User: The target is a bacterial MucR family transcriptional regulator: MSESSQEDKNREELLGLTSEIVAAHVSNNTVAVGDLPDLIERVYRTLASVGSEQESRSDRPVPAVPAKQSVTPDYIICLEDGKKLKMLKRHLKTAYNLTPEEYRERWGLPPDYPMVSPNYAKQRSKLAKEIGLGTRSRRGGE
The starting nanobody, numbered sequentially like the target, is: QVQLVESGGGLVQAGGSLRLSCAASGSVDEDDIWGWYRQAPGKQRELVAAIFEDGSTGYADSVKGRFTLSRDNAKNTVYLQMNSLKPEDTAVYYCNVFVNRNYWGQGTQVTVSS

This is the structural model for those sequences.
């Protein structure tokens, strides 16, 4: 029994499909020759991941709530643990050592996904305007 | 529900110092935003200082360099250190915290004599 023989056939099929997709794309779109290897690799990886999507999904973390339901006016629900927070950034740093960018990437969130609840953001903006924070504020200490 | 109690007000001579305290009872945490406002006779209430969730502070131009706002999360208390006080600082000072909405203290009188 040769699993490598079956893998070779699957690889050849994926390469063929990749070639078809890339050829069709470049026939209708300008692609610099220097960009072609990256395009080929990305298409190949995408096709390969479709075939193993269910296995990949079993290895991925499941969010505590659906991402579309995680933002409410008064709090954001952390997808890592289900905690309701006004400020997500500090929680991510202290509990998981994650930056906002890493968190958004981890969960497939848009780049504008908020790190503070909407009502909290409004209050911060209101206070900044009332106090005239057009300049950088210095920390008060302690 | 949150209740705020200000203390530390009083009468002081120009050039002197006072430290105002505002303690919260009820549900507050380190992410809440605190502020001090003041209202002088015949004037509108104005924001004097704010401390934000990350510990950063902002001050009205009229008090920059003289007032310092700090927070003690363990005691759910904020402090306004007021140095180099001037007669124009005379006002009722109100503490504020934003949790899900704004909560206000009853105010403490600060009077600066010349």
């Amino acid at each position: 029994m040769s699993e490598s023989s079956q893998e070779d056939k699957n690889r050849e099929e994926l390469l063929g499909l990749t070639s078809e997709i890339v050829a069709a794309h470049v026939s209708n779109n300008t692609v610099a020759v220097g960009d072609l290897p990256d395009l080929i690799e990305r298409v190949y990886r995408t096709l390969a991941s479709v075939g193993s999507e269910q296995e990949s999904r079993s290895d991925r973390p499941v969010p505590a709530v659906p991402a579309k339901q995680s933002v409410t006016p008064d709090y954001i629900i952390c997808l890592e643990d289900g905690k309701k927070l006004k400020m997500l950034k500090r929680h991510l740093k202290t509990a998981y050592n994650l930056t906002p960018e890493e968190y958004r990437e981890r969960w497939g969130l848009p780049p504008d996904y908020p790190m503070v609840s909407p009502n909290y953001a409004k209050q911060r903006s209101k206070l900044a305007k009332e106090i005239g924070l057009g300049t950088r504020s210095r920390r008060g200490g302690e | 529900q949150v209740q705020l109690v200000e203390s530390g007000g009083g009468l002081v001579q120009a050039g002197g110092s006072l430290r105002l305290s505002c303690a919260a009872s009820g549900s507050v945490d380190e992410d809440d935003i605190w502020g001090w406002y003041r209202q002088a006779p015949g004037k509108q209430r104005e924001l004097v200082a704010a401390i934000f969730e990350d510990g950063s502070t902002g001050y009205a131009d009229s008090v920059k360099g003289r007032f310092t706002l700090s927070r003690d999360n363990a005691k759910n208390t904020v402090y306004l250190q007021m140095n180099s006080l001037k007669p124009e600082d005379t006002a009722v000072y109100y503490c504020n915290v934003f949790v899900n909405r704004n909560y206000w203290g009853q105010g403490t009188q600060v009077t600066v004599s010349s």

Expert: Every structure and binding outcome here is computed, and none is measured.

User: In the first round, does N to F at position 100 improve binding?

Expert: Yes, predicted binding improves, making this the incumbent. In the binder's CDR3, N100 only grazes the target's D74 and K86, whereas F100 rests against Y75 and K86. An aromatic ring probably suits the neighbouring tyrosine and the lysine's hydrocarbon stem better than a short amide does.

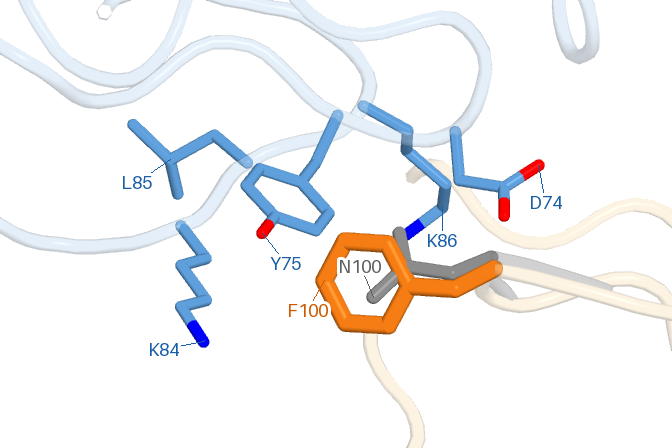
N to F at position 100 near the target's D74, Y75 and K86, with the old side chain gray, the new one orange and target residues blue. Throughout, dashed lines are the polar contacts of just the one model drawn; the description keeps to bonds found in a majority of the models.

User: Would E to M at position 53, with F to Y at position 98, bind better or worse than the incumbent?

Expert: Far better, by prediction, so both swaps carry forward. In CDR2, E53 touches the target's M87, hydrogen-bonds to Y120 and forms a salt bridge with R124. M53 gives up those polar bonds, nestles among the target's K86, M87, V116 and Y120, and makes a backbone hydrogen bond to R90. In CDR3, either ring at 98 lies against the target's Y120 and Q123. Filling a largely nonpolar patch may outweigh the salt bridge, though this round cannot separate the swaps.

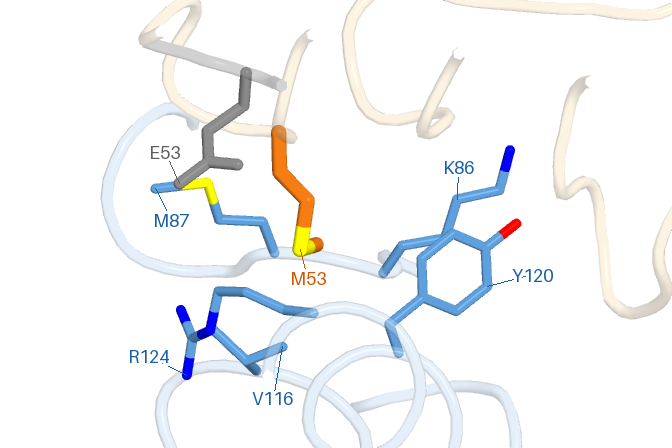
E to M at position 53, with the target's K86, M87, V116, Y120 and R124.

User: If I skip D to K at position 31 with D to P at position 54, do I miss a better binder?

Expert: No, predicted binding falls sharply. In CDR1, D31 touches the target's K86 and pairs with R90. K31 loses that salt bridge, instead touching M87 and bonding to Y120 through the backbone. Position 54, in CDR2, hardly reaches the target either way. A positive charge may be unwelcome near these basic residues, but proline could also strain its loop.

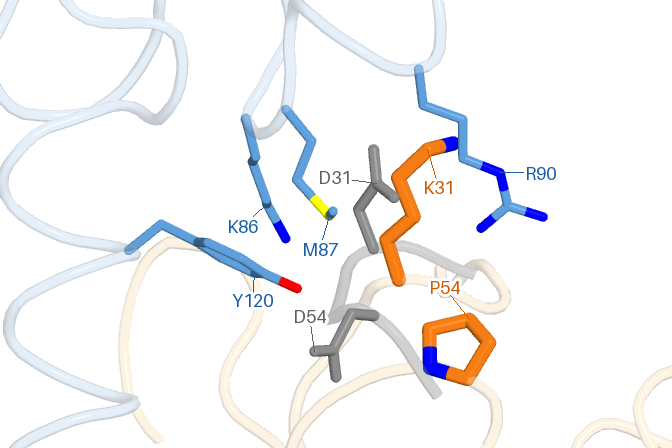
D to K at position 31 and D to P at position 54, with the target's K86, M87, R90 and Y120.

User: Does I to D at position 33, with Y to D at position 98, lose affinity?

Expert: Yes, predicted affinity drops steeply, and no reliable binding arrangement emerges. In the incumbent, CDR1's I33 leans on the target's Q123 and R124, while Y98 covers Y120 and Q123. Two short, charged side chains probably cannot replace that packing along the target's helix, though their individual costs are unknown.

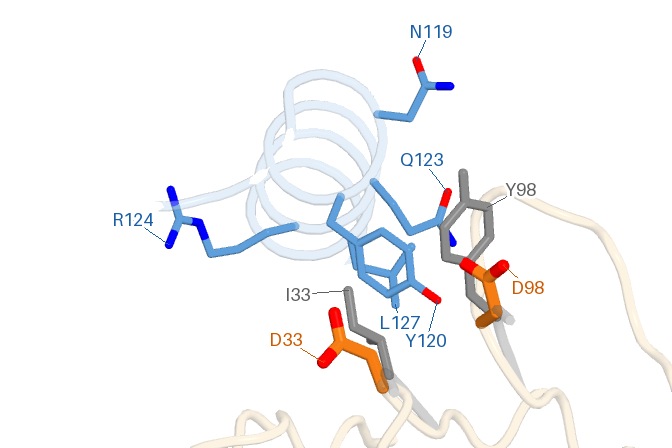
I to D at position 33 and Y to D at position 98, laid onto the earlier pose beside the target's Y120, Q123 and R124.

User: Were the binder to carry D to Y at position 29 and I to T at position 33, how would it fare?

Expert: Likely far worse than the incumbent, with a pose too uncertain to read contacts from. The swaps remove CDR1's salt bridge from D29 to the target's K86, and put a smaller, polar residue where I33 meets the target's Q123 and R124. Either could be responsible.

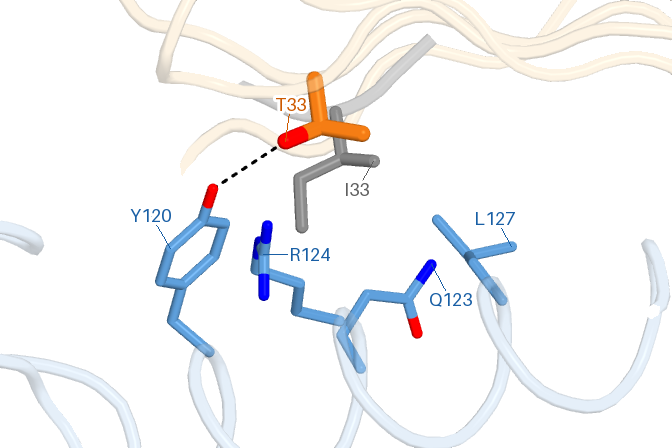
I to T at position 33, with the target's Y120, Q123, R124 and L127.

User: Does G to K at position 58 improve on the incumbent?

Expert: No, predicted binding declines greatly. In CDR2, G58 scarcely reaches the target's I131, while K58 lies against it. Elsewhere CDR1 shifts, gaining some contacts but losing those from D29 and D31 to the target's K86 and from D32 to Y120. The local contact does not explain so large a decline.

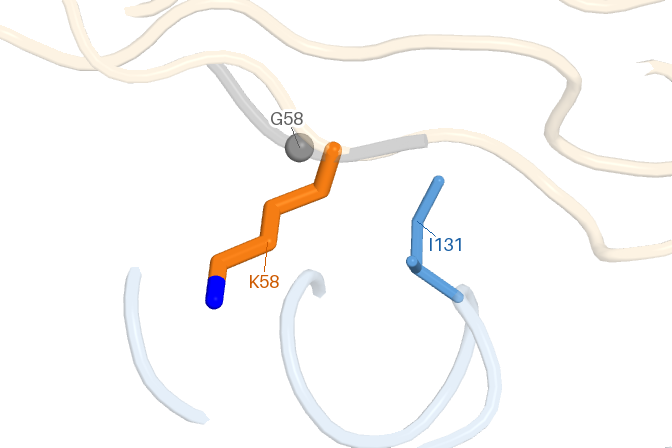
G to K at position 58, beside the target's I131.

User: Would F to M at position 52, with F to I at position 100, bind better or worse?

Expert: Far worse, in the prediction. CDR2's F52 sits on the target's R124 and L127; M52 keeps R124 but trades L127 for L133. In the incumbent, F100 spans the target's D74, Y75, K86 and Y120, with a backbone hydrogen bond to Y120, whereas I100 retains only D74. Both replacements are hydrophobic, so ring size or shape probably matters at one or both sites.

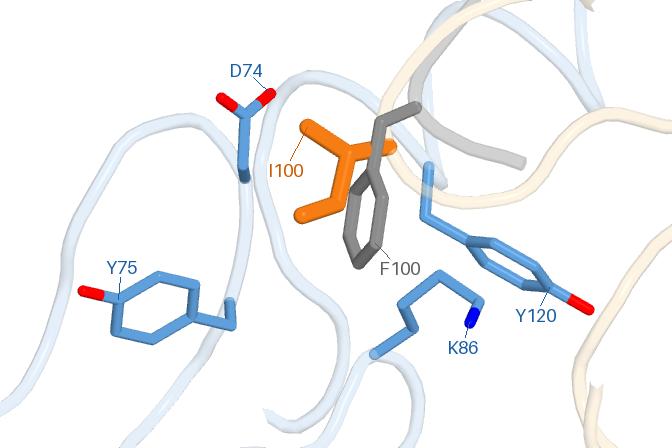
F to I at position 100, with the target's D74, Y75, K86 and Y120.

User: Would passing over I to M at position 33 with G to K at position 58 mean missing a better binder?

Expert: Yes, the pair is predicted to bind better and becomes the incumbent. M33 keeps isoleucine's contacts with the target's Q123 and R124 and adds Y120 and L127, while K58 again meets I131. Since K58 alone does badly, methionine's longer, flexible reach along the helix is the likely help. Whether K58 contributes in its company remains unknown.

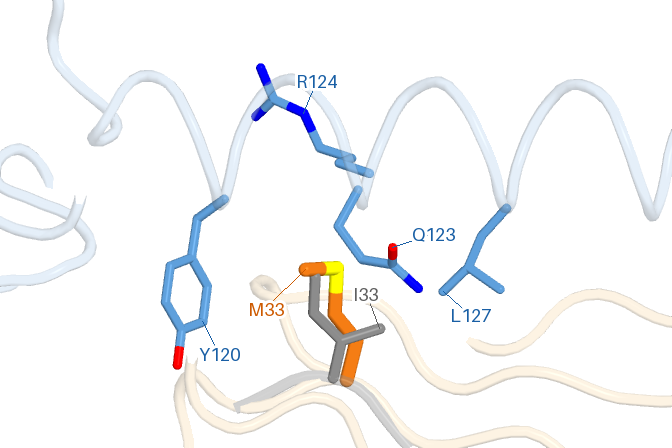
I to M at position 33, with the target's Y120, Q123, R124 and L127.

User: Does D to K at position 32 lose affinity?

Expert: No, predicted affinity is about the same, and the incumbent stays. CDR1's D32 forms a salt bridge with the target's K86 and a hydrogen bond with Y120, while K32 holds no lasting contact. The binder's D29 also lets go of K86, but its E30 takes up a salt bridge there. Neighbouring acids may therefore cover for one another.

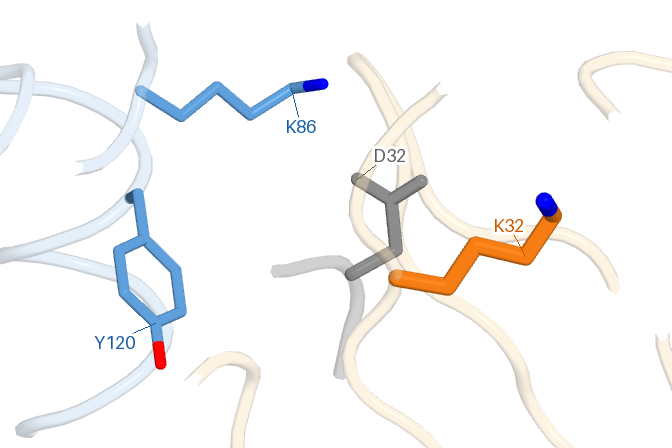
D to K at position 32, with the target's K86 and Y120.

User: How would the binder fare with E to K at position 30 and Y to A at position 98?

Expert: Likely far worse, and no dependable pose is found. In the incumbent, CDR1's E30 lies against the target's R90, and Y98 against Y120 and Q123. Lysine could repel the arginine, and alanine removes the ring, so the loss cannot be pinned on either.

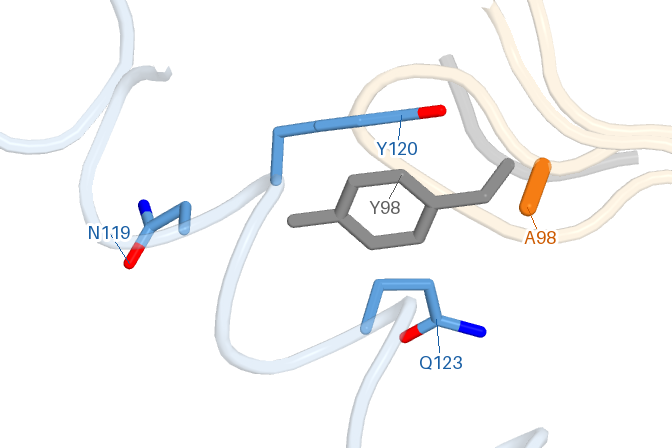
Y to A at position 98, with the target's N119, Y120 and Q123.

User: Does F to V at position 100 give improved binding?

Expert: No, predicted binding declines. V100 keeps the contact with the target's D74 and the backbone hydrogen bond to Y120, but loses the ring's packing against Y75, K86 and Y120. Like isoleucine, valine seems unable to span this site.

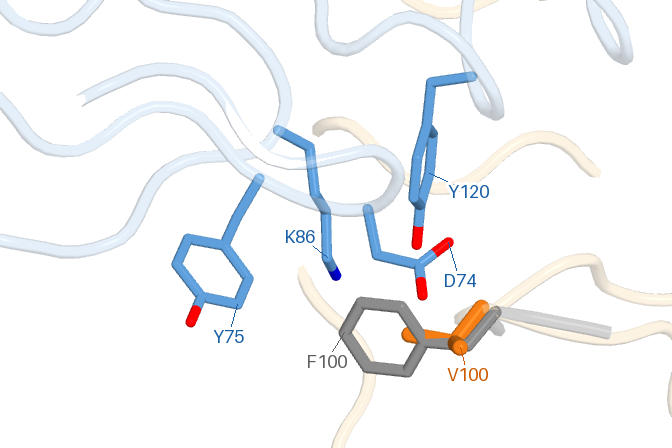
F to V at position 100, with the target's D74, Y75, K86 and Y120.

User: Would M to D at position 53 bind better or worse than the incumbent?

Expert: Much worse, as modelled. D53 still touches the target's Y120 and forms a salt bridge with R124, as the original glutamate does. However, it abandons the target's K86, M87 and V116 and the backbone bond to R90. The charge pair apparently cannot repay that lost packing.

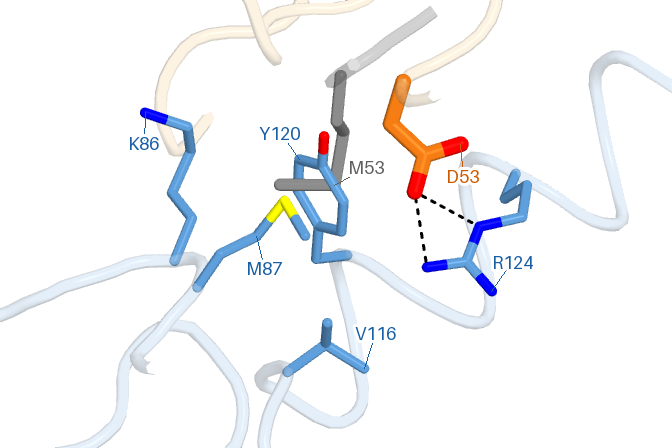
M to D at position 53, with the target's K86, M87, V116, Y120 and R124.

User: If I leave out F to I at position 52, do I miss a better binder?

Expert: No, it is predicted to bind far worse. F52 lies across the target's R124, L127 and A128, while I52 touches A128 and I131 with the binder in a different pose. The flat ring may help seat the binder on this helix in a way a branched chain cannot.

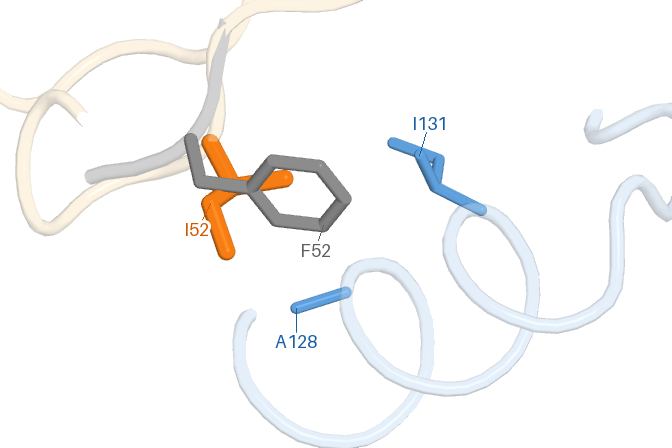
F to I at position 52 near the target's A128 and I131, with the old binder laid onto the new pose.

User: Does Y to F at position 98 cost affinity?

Expert: No, predicted affinity is preserved, and the incumbent keeps Y98. F98 rests on the same target residues, Y120 and Q123, and adds N119, while the binder's D61 loses touch with the target's T135. The hydroxyl looks dispensable, which suggests that M53 accounts for most of the second round's gain.

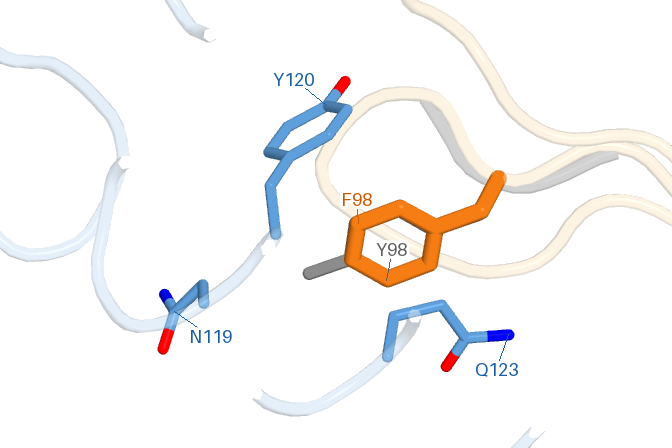
Y to F at position 98, with the target's N119, Y120 and Q123.

User: Were the binder to carry M to R at position 53, how would it compare?

Expert: Likely far worse. Of methionine's contacts, R53 keeps only the target's M87, and it brings a positive charge close to R90 and R124. Repulsion probably compounds the lost packing. With either charge faring poorly, this site appears to favor a nonpolar chain.

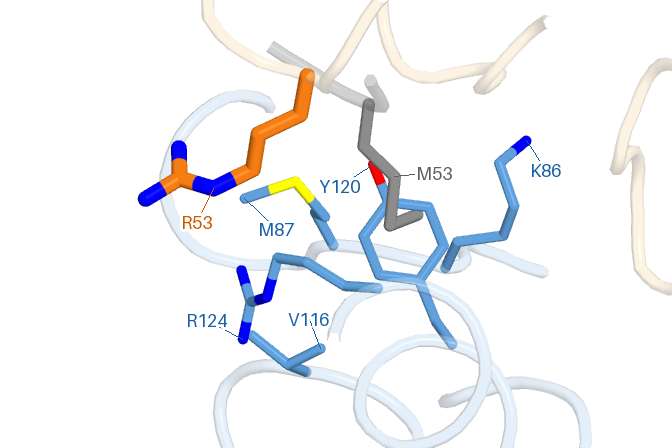
M to R at position 53, with the target's K86, M87, V116, Y120 and R124.

User: Which design is best overall?

Expert: The eighth round's, carrying M33, M53, K58, Y98 and F100. It is predicted to bind far better than the start, with a confidently modelled interface. Its sequence is: QVQLVESGGGLVQAGGSLRLSCAASGSVDEDDMWGWYRQAPGKQRELVAAIFMDGSTKYADSVKGRFTLSRDNAKNTVYLQMNSLKPEDTAVYYCNVYVFRNYWGQGTQVTVSS

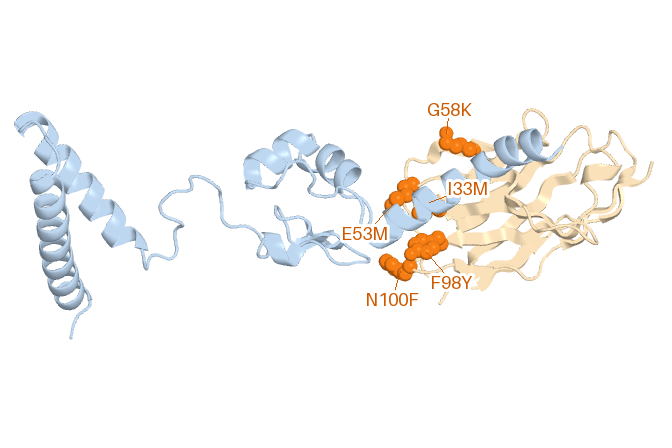
The final complex, with the target pale blue, the binder pale orange and side chains that differ from the start as orange spheres.

User: What does this target want from a binder?

Expert: The predictions favor broad nonpolar packing around the target's Y120 and the helix running through L127. On the binder, that means phenylalanine at 100 against the target's Y75 and K86, phenylalanine at 52 over R124 and L127, and either aromatic ring at 98 against Y120 and Q123. Methionine suits 53, reaching the target's M87 and V116, and 33, where it is tested only alongside K58.

The binder's acidic positions 29 to 32 complement the target's K86 and R90, although D32 is replaceable. Its framework residues Y37 and L47 meet the target's helix around E130, and N102 hydrogen-bonds to Q123, but their importance is untested.

The predictions disfavor charge at binder position 53, branched aliphatic residues at 52 or 100, and K58 without M33. On the weaker evidence of paired swaps, they also discourage small or polar residues at 33 and 98, and lysine at 30 or 31.